Reshaping an antibody Fv against a Clostridium thioesterase domain-containing protein

Target sequence: MEFERGINYYELDGMNVVHHSNYIRYMEEARIYLLDKMGLPYKKIEDNGIMIPVLEVNYKYKYPAKFGDIIVVKVDISEFDGIKLGMKYEIRNKETGKVLGIGETKHCFTNSNMRPISLKKVNKEFYDIFEKYAK

Starting Fv: VH: EVQLVESGGGLVQPGGSLRLSCAASGFDIGWAAMHWVRQAPGKGLEWVASIVAILRFMSYADSVKGRFTISADTSKNTAYLQMNSLRAEDTAVYYCAREAEPDDEEIEGGGDLLLYWGQGTLVTVSS VL: DIQMTQSPSSLSASVGDRVTITCRASQSIGDDLAWYQQKPGKAPKLLIYSADDLHSGVPSRFSGSRSGTDFTLTISSLQPEDFATYYCQQNYQVHYTFGQGTKVEIK

Folding the sequences together gives this model.
């Protein structure tokens, strides 16, 4: 799944490139986009008493983005068993095709008490949708 | 297969400190919800604290908040209860317990049920 | 915190008796209540979860029920191995409070 966005001027650091922290936000935007496309926006999941906290974020910086760039974030589910959810990301410059970085996020499913749950036991419909989109 | 072994109990003076350990085997403590539950001599059960280590989510009973700290070391598969500013009313057998696994086939729904318990370790706070 | 008021605090009964223990929650908790059995010198054991679901291996003489915020554990025909202390626990929200316990003794 691919998500596109332009770089905003306020996202730059003092060296006129994207501040390193914003790449984590671009991964989040892509994750939200993927969930929306799956028909499972975060609001729908949370309205059903399910949370998906972020446990770990990894990102490797390869090349900076700058104002005026359009980036493409490729986002895929890399791990899913109904308890754990892993996602992988590749961010590239749309025009040049240059890889800007590679990332990964790890999640789990919880109830509203922040207790890990089995999505398969709690909501089979959501489990089946995630399974369909998992590699 | 699941085993929980408490240790570190003993005699301690009021105002003192003690650290309890709960060595876990048969599961990954990081993905479990772990609890401490205590029982004063001749008294009922009192929930003390819980932790979900991977989420860094900790909760405490009002009676121990600010004095006790629950933690876990996932590399040692061990949960801990650091008890500071101990009082006579903290005298109890302290049990380590684990919630049912999220994918437990015999329990419907989520966790939050104390399925596995250790043998307990006695803490005595006395002069 | 949700308070769990358990009654009676103790009772004496004979083998074969029907025993009823009650637990009242200070607020609505739905069916999020568990019952535990504890024998002297031992850790508690889960008997019933979700108010009325028997845990695997628990004898069918044990049953649970709910009416609003009142919960009941029933032993239909008391056996020698059932002399123990019984606790309810709410698992509706964090702080997972217990009732004070009911000791079932041989008459």
């Amino acid at each position: 799944m691919e998500f596109e966005r332009g770089i905003n001027y306020y996202e730059l650091d003092g060296m006129n490139v994207v501040h390193h922290s914003n790449y984590i936000r671009y991964m989040e935007e892509a994750r939200i986009y993927l969930l929306d496309k799956m028909g499972l926006p975060y609001k729908k999941i949370e309205d059903n008493g399910i949370m998906i906290p972020v446990l770990e974020v990894n990102y490797k910086y390869k090349y900076p983005a700058k104002f005026g760039d359009i980036i493409v974030v490729k986002v895929d589910i890399s791990e899913f068993d109904g308890i754990k959810l892993g996602m992988k990301y590749e961010i590239r410059n749309k025009e040049t095709g240059k890889v800007l970085g590679i990332g990964e996020t790890k999640h789990c499913f919880t109830n509203s008490n922040m207790r890990p749950i089995s999505l398969k036991k709690v909501n089979k419909e959501f489990y089946d949708i995630f399974e369909k989109y998992a590699k | 297969e699941v085993q929980l072994v408490e240790s570190g109990g003993g005699l301690v003076q009021p105002g003192g400190s003690l650290r309890l350990s709960c060595a876990a085997s048969g599961f990954d403590i990081g993905w479990a919800a772990m609890h401490w539950v205590r029982q004063a001599p001749g008294k009922g059960l009192e929930w003390v604290a819980s932790i979900v280590a991977i989420l860094r989510f900790m909760s405490y009973a009002d009676s121990v908040k600010g004095r006790f700290t629950i933690s876990a070391d996932t590399s040692k598969n061990t949960a801990y209860l650091q008890m500071n500013s101990l009082r006579a009313e903290d005298t109890a057998v302290y049990y380590c317990a684990r919630e049912a696994e999220p994918d437990d086939e015999e329990i419907e729904g989520g966790g939050d049920l104390l399925l596995y318990w250790g043998q307990g370790t006695l803490v005595t706070v006395s002069s | 915190d949700i308070q769990m008021t358990q009654s009676p605090s103790s009772l004496s009964a004979s083998v074969g008796d029907r025993v009823t223990i009650t637990c009242r929650a200070s607020q609505s908790i739905g069916d999020d209540l568990a019952w535990y059995q504890q024998k002297p010198g031992k850790a508690p054991k889960l008997l019933i979860y979700s108010a009325d679901d028997l845990h695997s291996g628990v004898p069918s003489r044990f049953s649970g029920s709910r009416s609003g915020t009142d919960f009941t554990l029933t032993i239909s025909s008391l056996q020698p191995e059932d002399f123990a202390t019984y606790y309810c626990q709410q698992n509706y929200q964090v702080h997972y409070t217990f009732g004070q316990g009911t000791k079932v003794e041989i008459k």

The target is a thioesterase domain-containing protein from an unclassified Clostridium. The site comprises loop residues P53, I83, T110 and N111, the loop stretch N113 to S118, strand residues L55, K84 and C108, and helical K121. Binder residues are marked HC (heavy chain) or LC (light chain) and numbered sequentially along each chain; unmarked residues are the target's. Every structure and outcome here is a model's prediction, untested by experiment.

1. Q: HC L55 lies against target P53, L55, C108, T110, M114 and P116, HC D103 touches I83, and LC Y96 hydrogen-bonds to R115. What do HC L55→F, HC D103→E and LC Y96→D do? A: The design ranks far lower, and the model cannot place it reliably. Crowding or a lost tyrosine contact could be responsible.

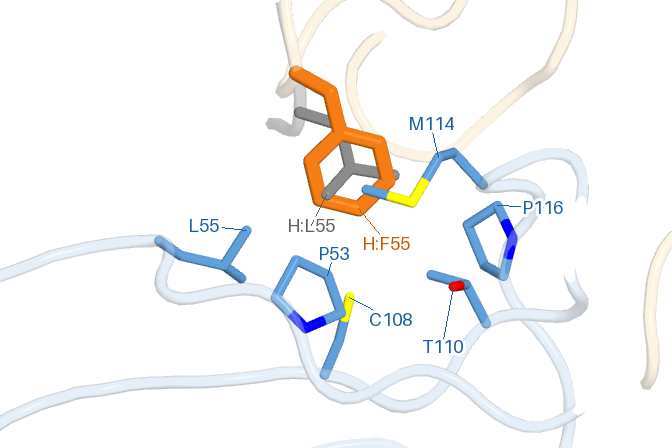
HC L55→F among target P53, L55, C108, T110, M114 and P116, with the old side chain gray, the new orange and target residues blue. In every panel, a dashed line is a polar contact in that particular model; some don't hold up in repeat predictions, and the text doesn't count them.

2. Q: LC Y92, in CDR-L3, hydrogen-bonds to N113 through backbone. How does LC Y92→F fare? A: It ranks about the same. The bond survives, suggesting the hydroxyl is dispensable, and HC D112 gains a hydrogen bond to N111.

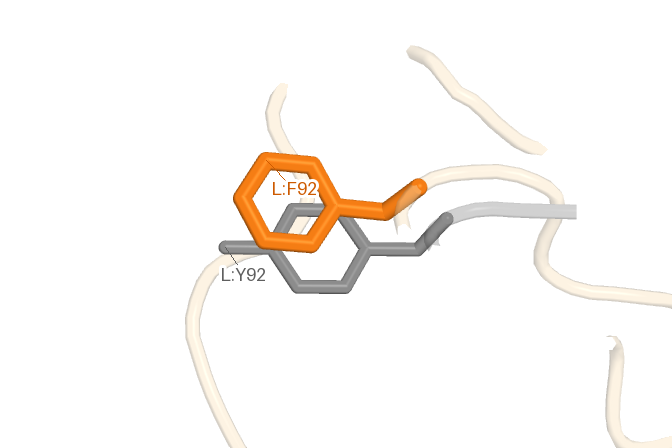
LC Y92→F, with no target residue close enough to draw.

3. Q: HC I54 rests against target L55, while HC R56 and HC E108 lack stable contacts. What follows from HC I54→V, HC R56→G and HC E108→K? A: The ranking hardly moves. The shorter valine only grazes target L55 and the others remain unengaged, so these positions seem peripheral.

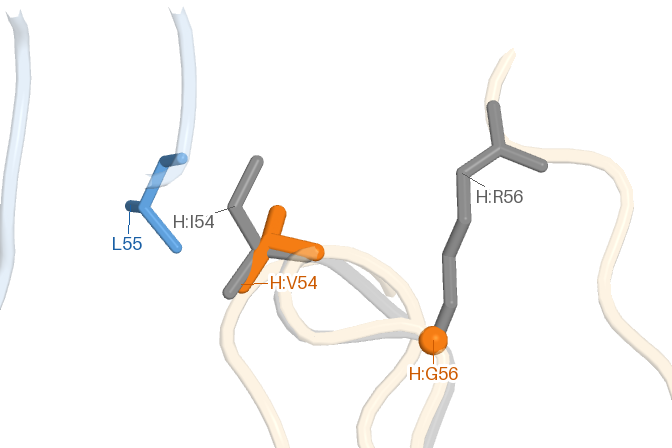
HC I54→V and HC R56→G near target L55.

4. Q: LC V94 leans on N113. What about LC V94→S? A: The design ranks level. Serine only brushes N113 and R115, and LC Y96 lets go of R115, suggesting neither original contact is essential.

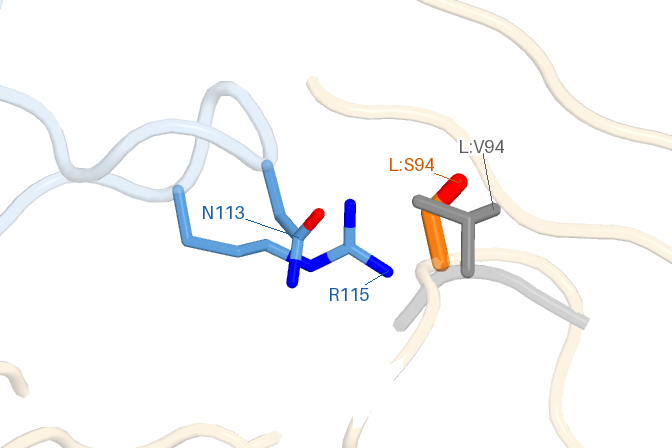
LC V94→S near target N113 and R115.

5. Q: HC W31, in CDR-H1, covers target L55, I83, K84 and C108. How does HC W31→Y compare? A: It is less likely to bind, by the model, which finds no dependable placement. Tyrosine's smaller, more polar ring probably covers this largely hydrophobic patch less well.

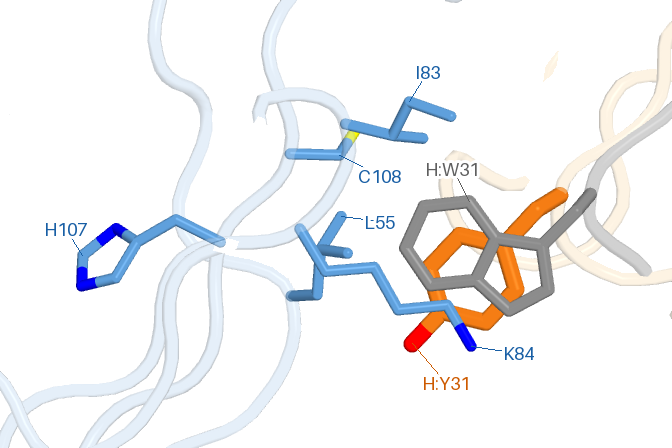
HC W31→Y beside target L55, I83, K84, H107 and C108.

6. Q: LC Q93 just grazes N113. What does LC Q93→T do? A: It ranks higher and becomes the best design so far. Threonine also just grazes N113. HC E99 settles against R115 as HC S50, HC V52 and LC Y96 lose contacts there, and HC D112 bonds to N111. The benefit may be indirect, through loop shape.

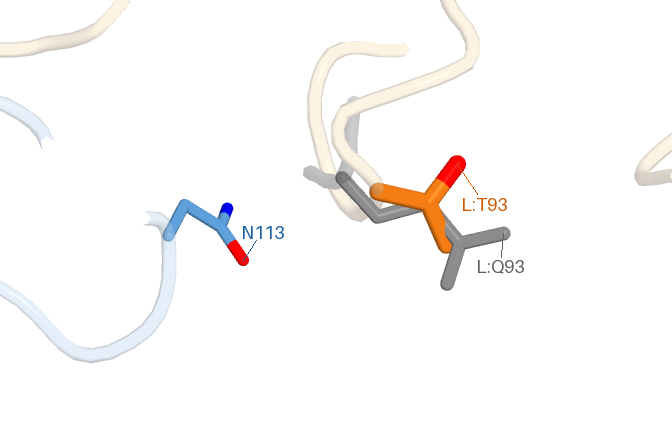
LC Q93→T near target N113.

7. Q: HC L55 meets target P53, L55, M114 and P116, HC F57 touches M114, and LC Y92 bonds to N113. What comes of HC L55→R, HC F57→Y and LC Y92→N? A: The design ranks far lower, with no trustworthy arrangement of the complex. A charge in a hydrophobic patch is a plausible cause, though not isolated.

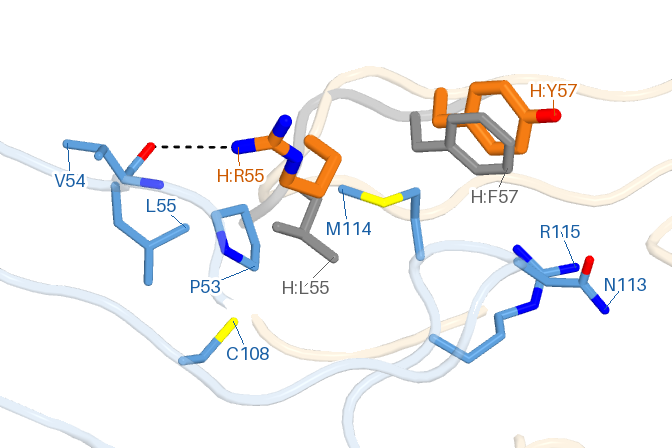
HC L55→R and HC F57→Y near target P53, V54, L55, C108, N113, M114 and R115.

8. Q: HC E99 forms a salt bridge with R115, and LC N91 brushes N113. How do HC E99→N and LC N91→F fare? A: The ranking is essentially unchanged. HC N99 disengages, but HC D112 gains a salt bridge with R115 and LC F91 a backbone hydrogen bond to N113, which may compensate.

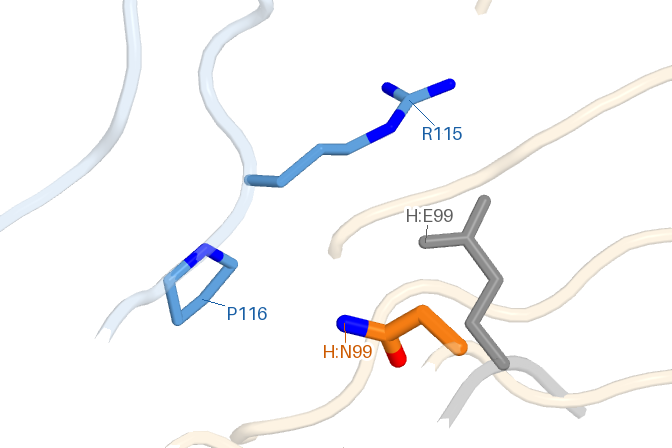
HC E99→N near target R115 and P116.

9. Q: HC A32 has no lasting contact, HC I54 touches target L55, and LC V94 touches N113. What do HC A32→I, HC I54→V and LC V94→A bring? A: The design is more likely to bind, by the model, and all three substitutions carry forward. HC I32 stays unengaged, the smaller residues only skim the target, and HC P102 loses S118. These contacts do not explain the gain.

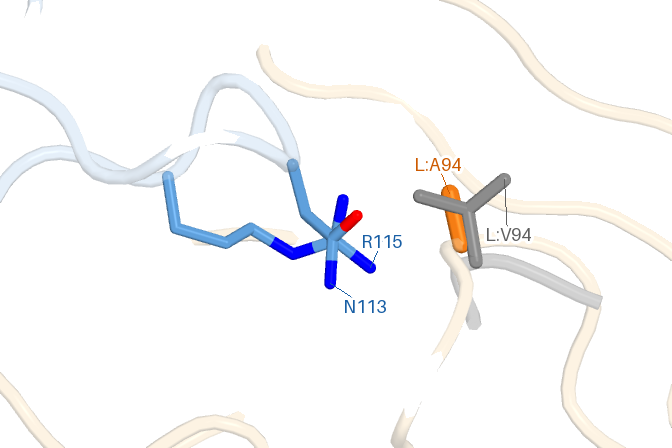
LC V94→A near target N113 and R115.

10. Q: HC D103 touches I83, HC G110 lacks stable contacts, and LC N91 grazes N113. What about HC D103→E, HC G110→S and LC N91→Y? A: The design ranks about level. Glutamate still meets I83, serine brushes N111 and tyrosine brushes N113, apparently adding little.

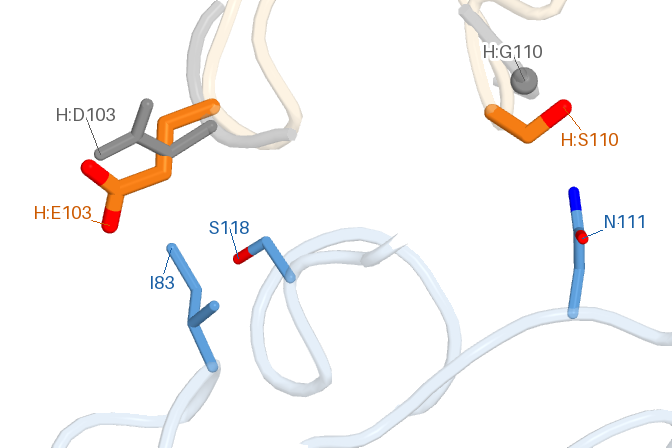
HC D103→E and HC G110→S near target I83, N111 and S118.

11. Q: HC A33 sits against R115, HC F57 against M114, and HC I107 makes a backbone hydrogen bond with K121. What follows from HC A33→F, HC F57→V and HC I107→E? A: The design ranks far lower. Phenylalanine meets R115, but the M114 and K121 contacts fade, and HC W31 loses I83 and P116. Added bulk may displace neighbors, though any of the substitutions could contribute.

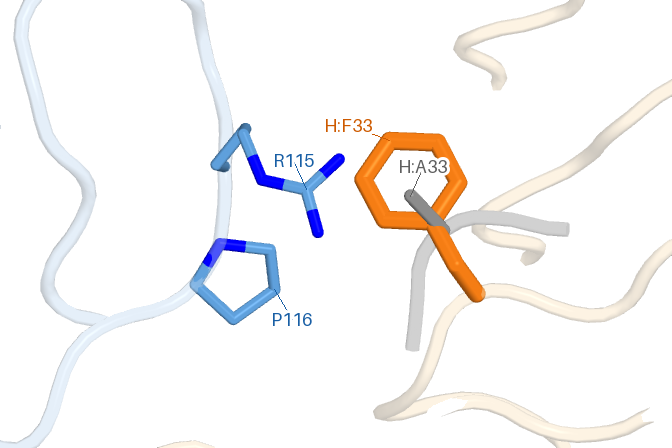
HC A33→F beside target R115 and P116.

12. Q: In CDR-H3, HC G110 is unengaged, while HC D112 hydrogen-bonds to N111 and lies against R115. How do HC G110→S and HC D112→E compare? A: The design ranks higher, and both substitutions are kept. Serine skims N111; glutamate retains aspartate's contacts and also touches and hydrogen-bonds to N113. Its longer reach may help, but the two changes are not separated.

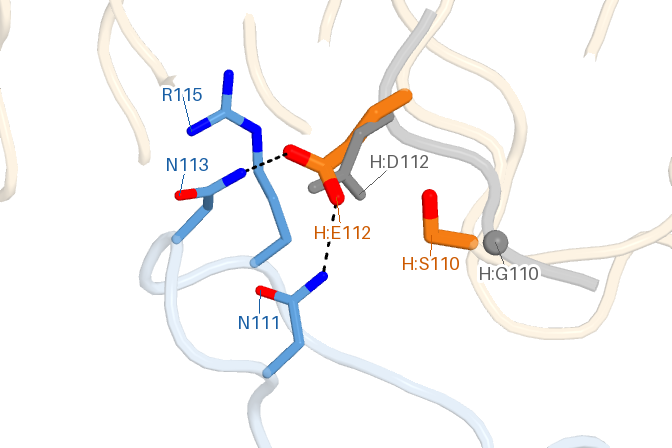
HC D112→E and HC G110→S near target N111, N113 and R115.

13. Q: HC D103 rests against I83. What does HC D103→L do? A: It is less likely to bind, by the model, although leucine touches both I83 and S118. Since glutamate is tolerated in round 10, negative charge may matter here, near K121.

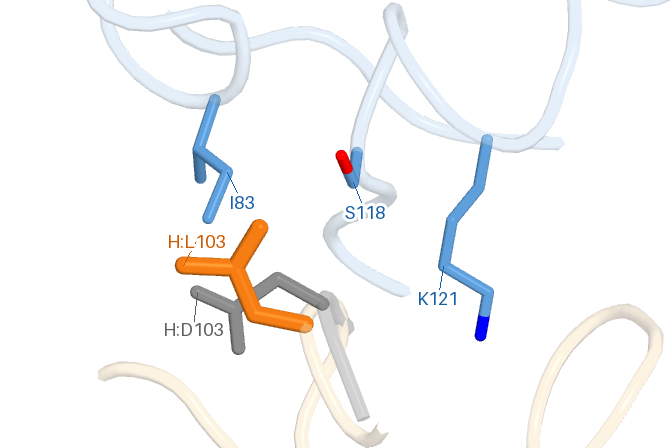
HC D103→L near target I83, S118 and K121.

14. Q: HC P102 nestles against P116 and I117. How does HC P102→W fare? A: It ranks far lower. Tryptophan additionally reaches I83 and S118, but HC W31 and HC D103 lose I83, and HC G109 loses its bond to K121. Replacing a compact, rigid proline probably distorts the loop and crowds its neighbors.

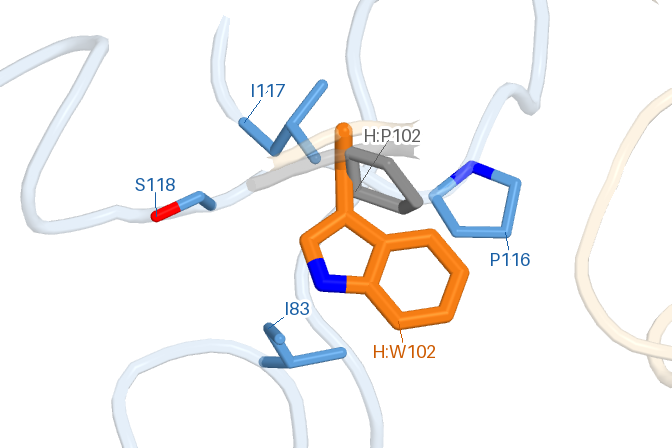
HC P102→W among target I83, P116, I117 and S118.

15. Q: HC G109 makes a backbone hydrogen bond with K121, and HC E112 engages N111, N113 and R115. What comes of HC G109→D and HC E112→W? A: The design ranks lower. Aspartate bonds to N111 instead of K121, and tryptophan merely lies against N113. The lost polar contacts probably account for the decline.

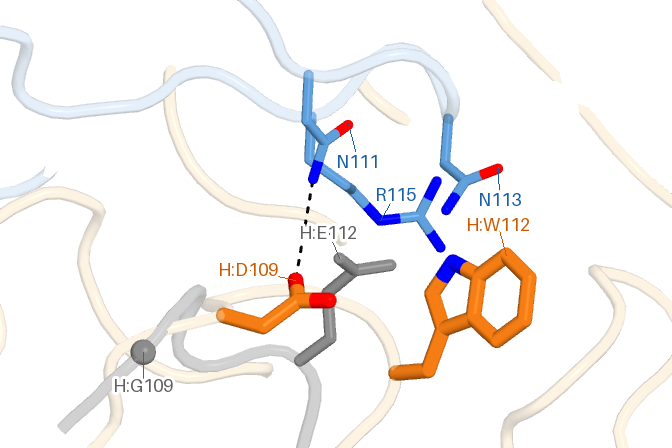
HC E112→W and HC G109→D near target N111, N113 and R115.

16. Q: HC E105 has no lasting contact, while HC E112 bonds to N111 and N113 and touches R115. What about HC E105→P and HC E112→D? A: The ranking stays about the same. Proline remains unengaged, aspartate gives up N113, and HC P102 gains I83. Either acid may suffice, which tempers the explanation for round 12.

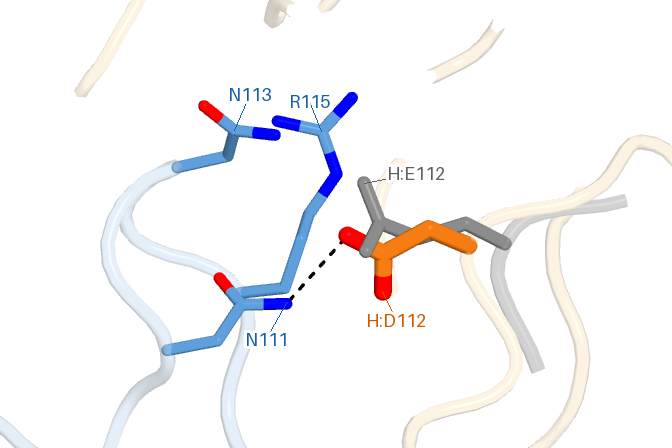
HC E112→D near target N111, N113 and R115.

17. Q: HC L55 occupies the patch running from P53 to P116, and LC Y92 bonds to N113 through backbone. What do HC L55→F and LC Y92→R do? A: The design is less likely to bind, by the model. Phenylalanine keeps leucine's contacts, but arginine only grazes N113, HC W31 loses I83, and HC V52 loses P116. Crowding, the lost bond or both may be responsible.

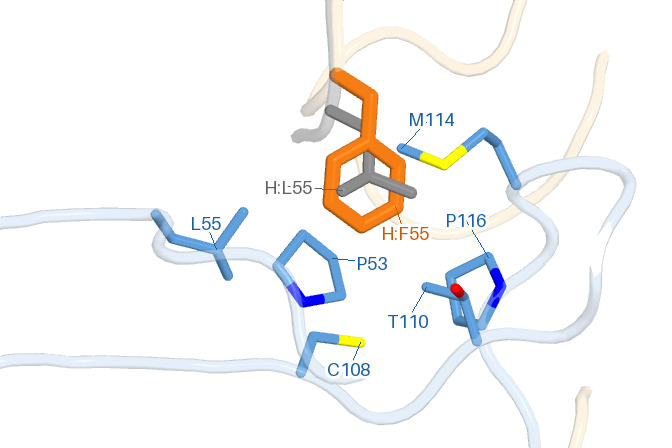
HC L55→F among target P53, L55, C108, T110, M114 and P116.

The best design overall comes from round 12 and carries HC A32→I, HC I54→V, HC G110→S, HC D112→E, LC Q93→T and LC V94→A. It ranks far higher than the start, with a confidently modelled interface.

Final Fv: VH: EVQLVESGGGLVQPGGSLRLSCAASGFDIGWIAMHWVRQAPGKGLEWVASIVAVLRFMSYADSVKGRFTISADTSKNTAYLQMNSLRAEDTAVYYCAREAEPDDEEIEGSGELLLYWGQGTLVTVSS VL: DIQMTQSPSSLSASVGDRVTITCRASQSIGDDLAWYQQKPGKAPKLLIYSADDLHSGVPSRFSGSRSGTDFTLTISSLQPEDFATYYCQQNYTAHYTFGQGTKVEIK

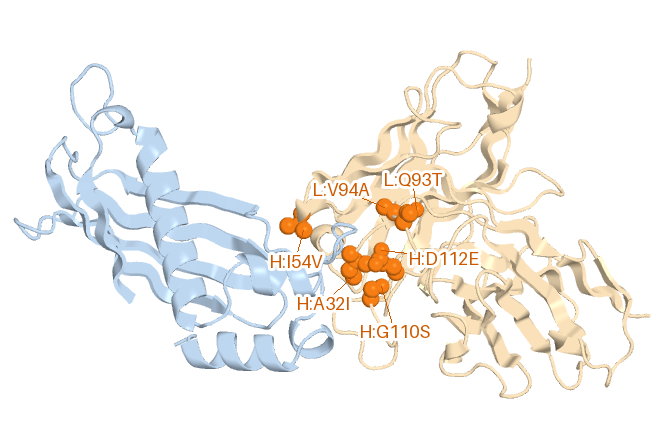
The final complex, with the target pale blue, the binder pale orange and side chains that differ from the start as orange spheres.

What does this target want? The predictions favor hydrophobic cover: tryptophan at HC 31 over target L55, I83, K84 and C108, leucine at HC 55 in the neighboring patch, and phenylalanine at HC 57 against M114. Compact proline suits HC 102 against P116 and I117. They also favor acids at HC 103 and HC 112, an acid within reach of R115, and backbone hydrogen bonds from CDR-H3 to K121 and from LC 92 to N113. Threonine is preferred to glutamine at LC 93, and small residues are tolerated at HC 54 and LC 94.

The predictions argue against tyrosine at HC 31, tryptophan at HC 102 and leucine at HC 103. Bulk at HC 33, HC 55 or HC 112 and positive charge at HC 55 also look unfavorable, though each is tried only alongside other substitutions. Extra contacts alone do not ensure a higher ranking.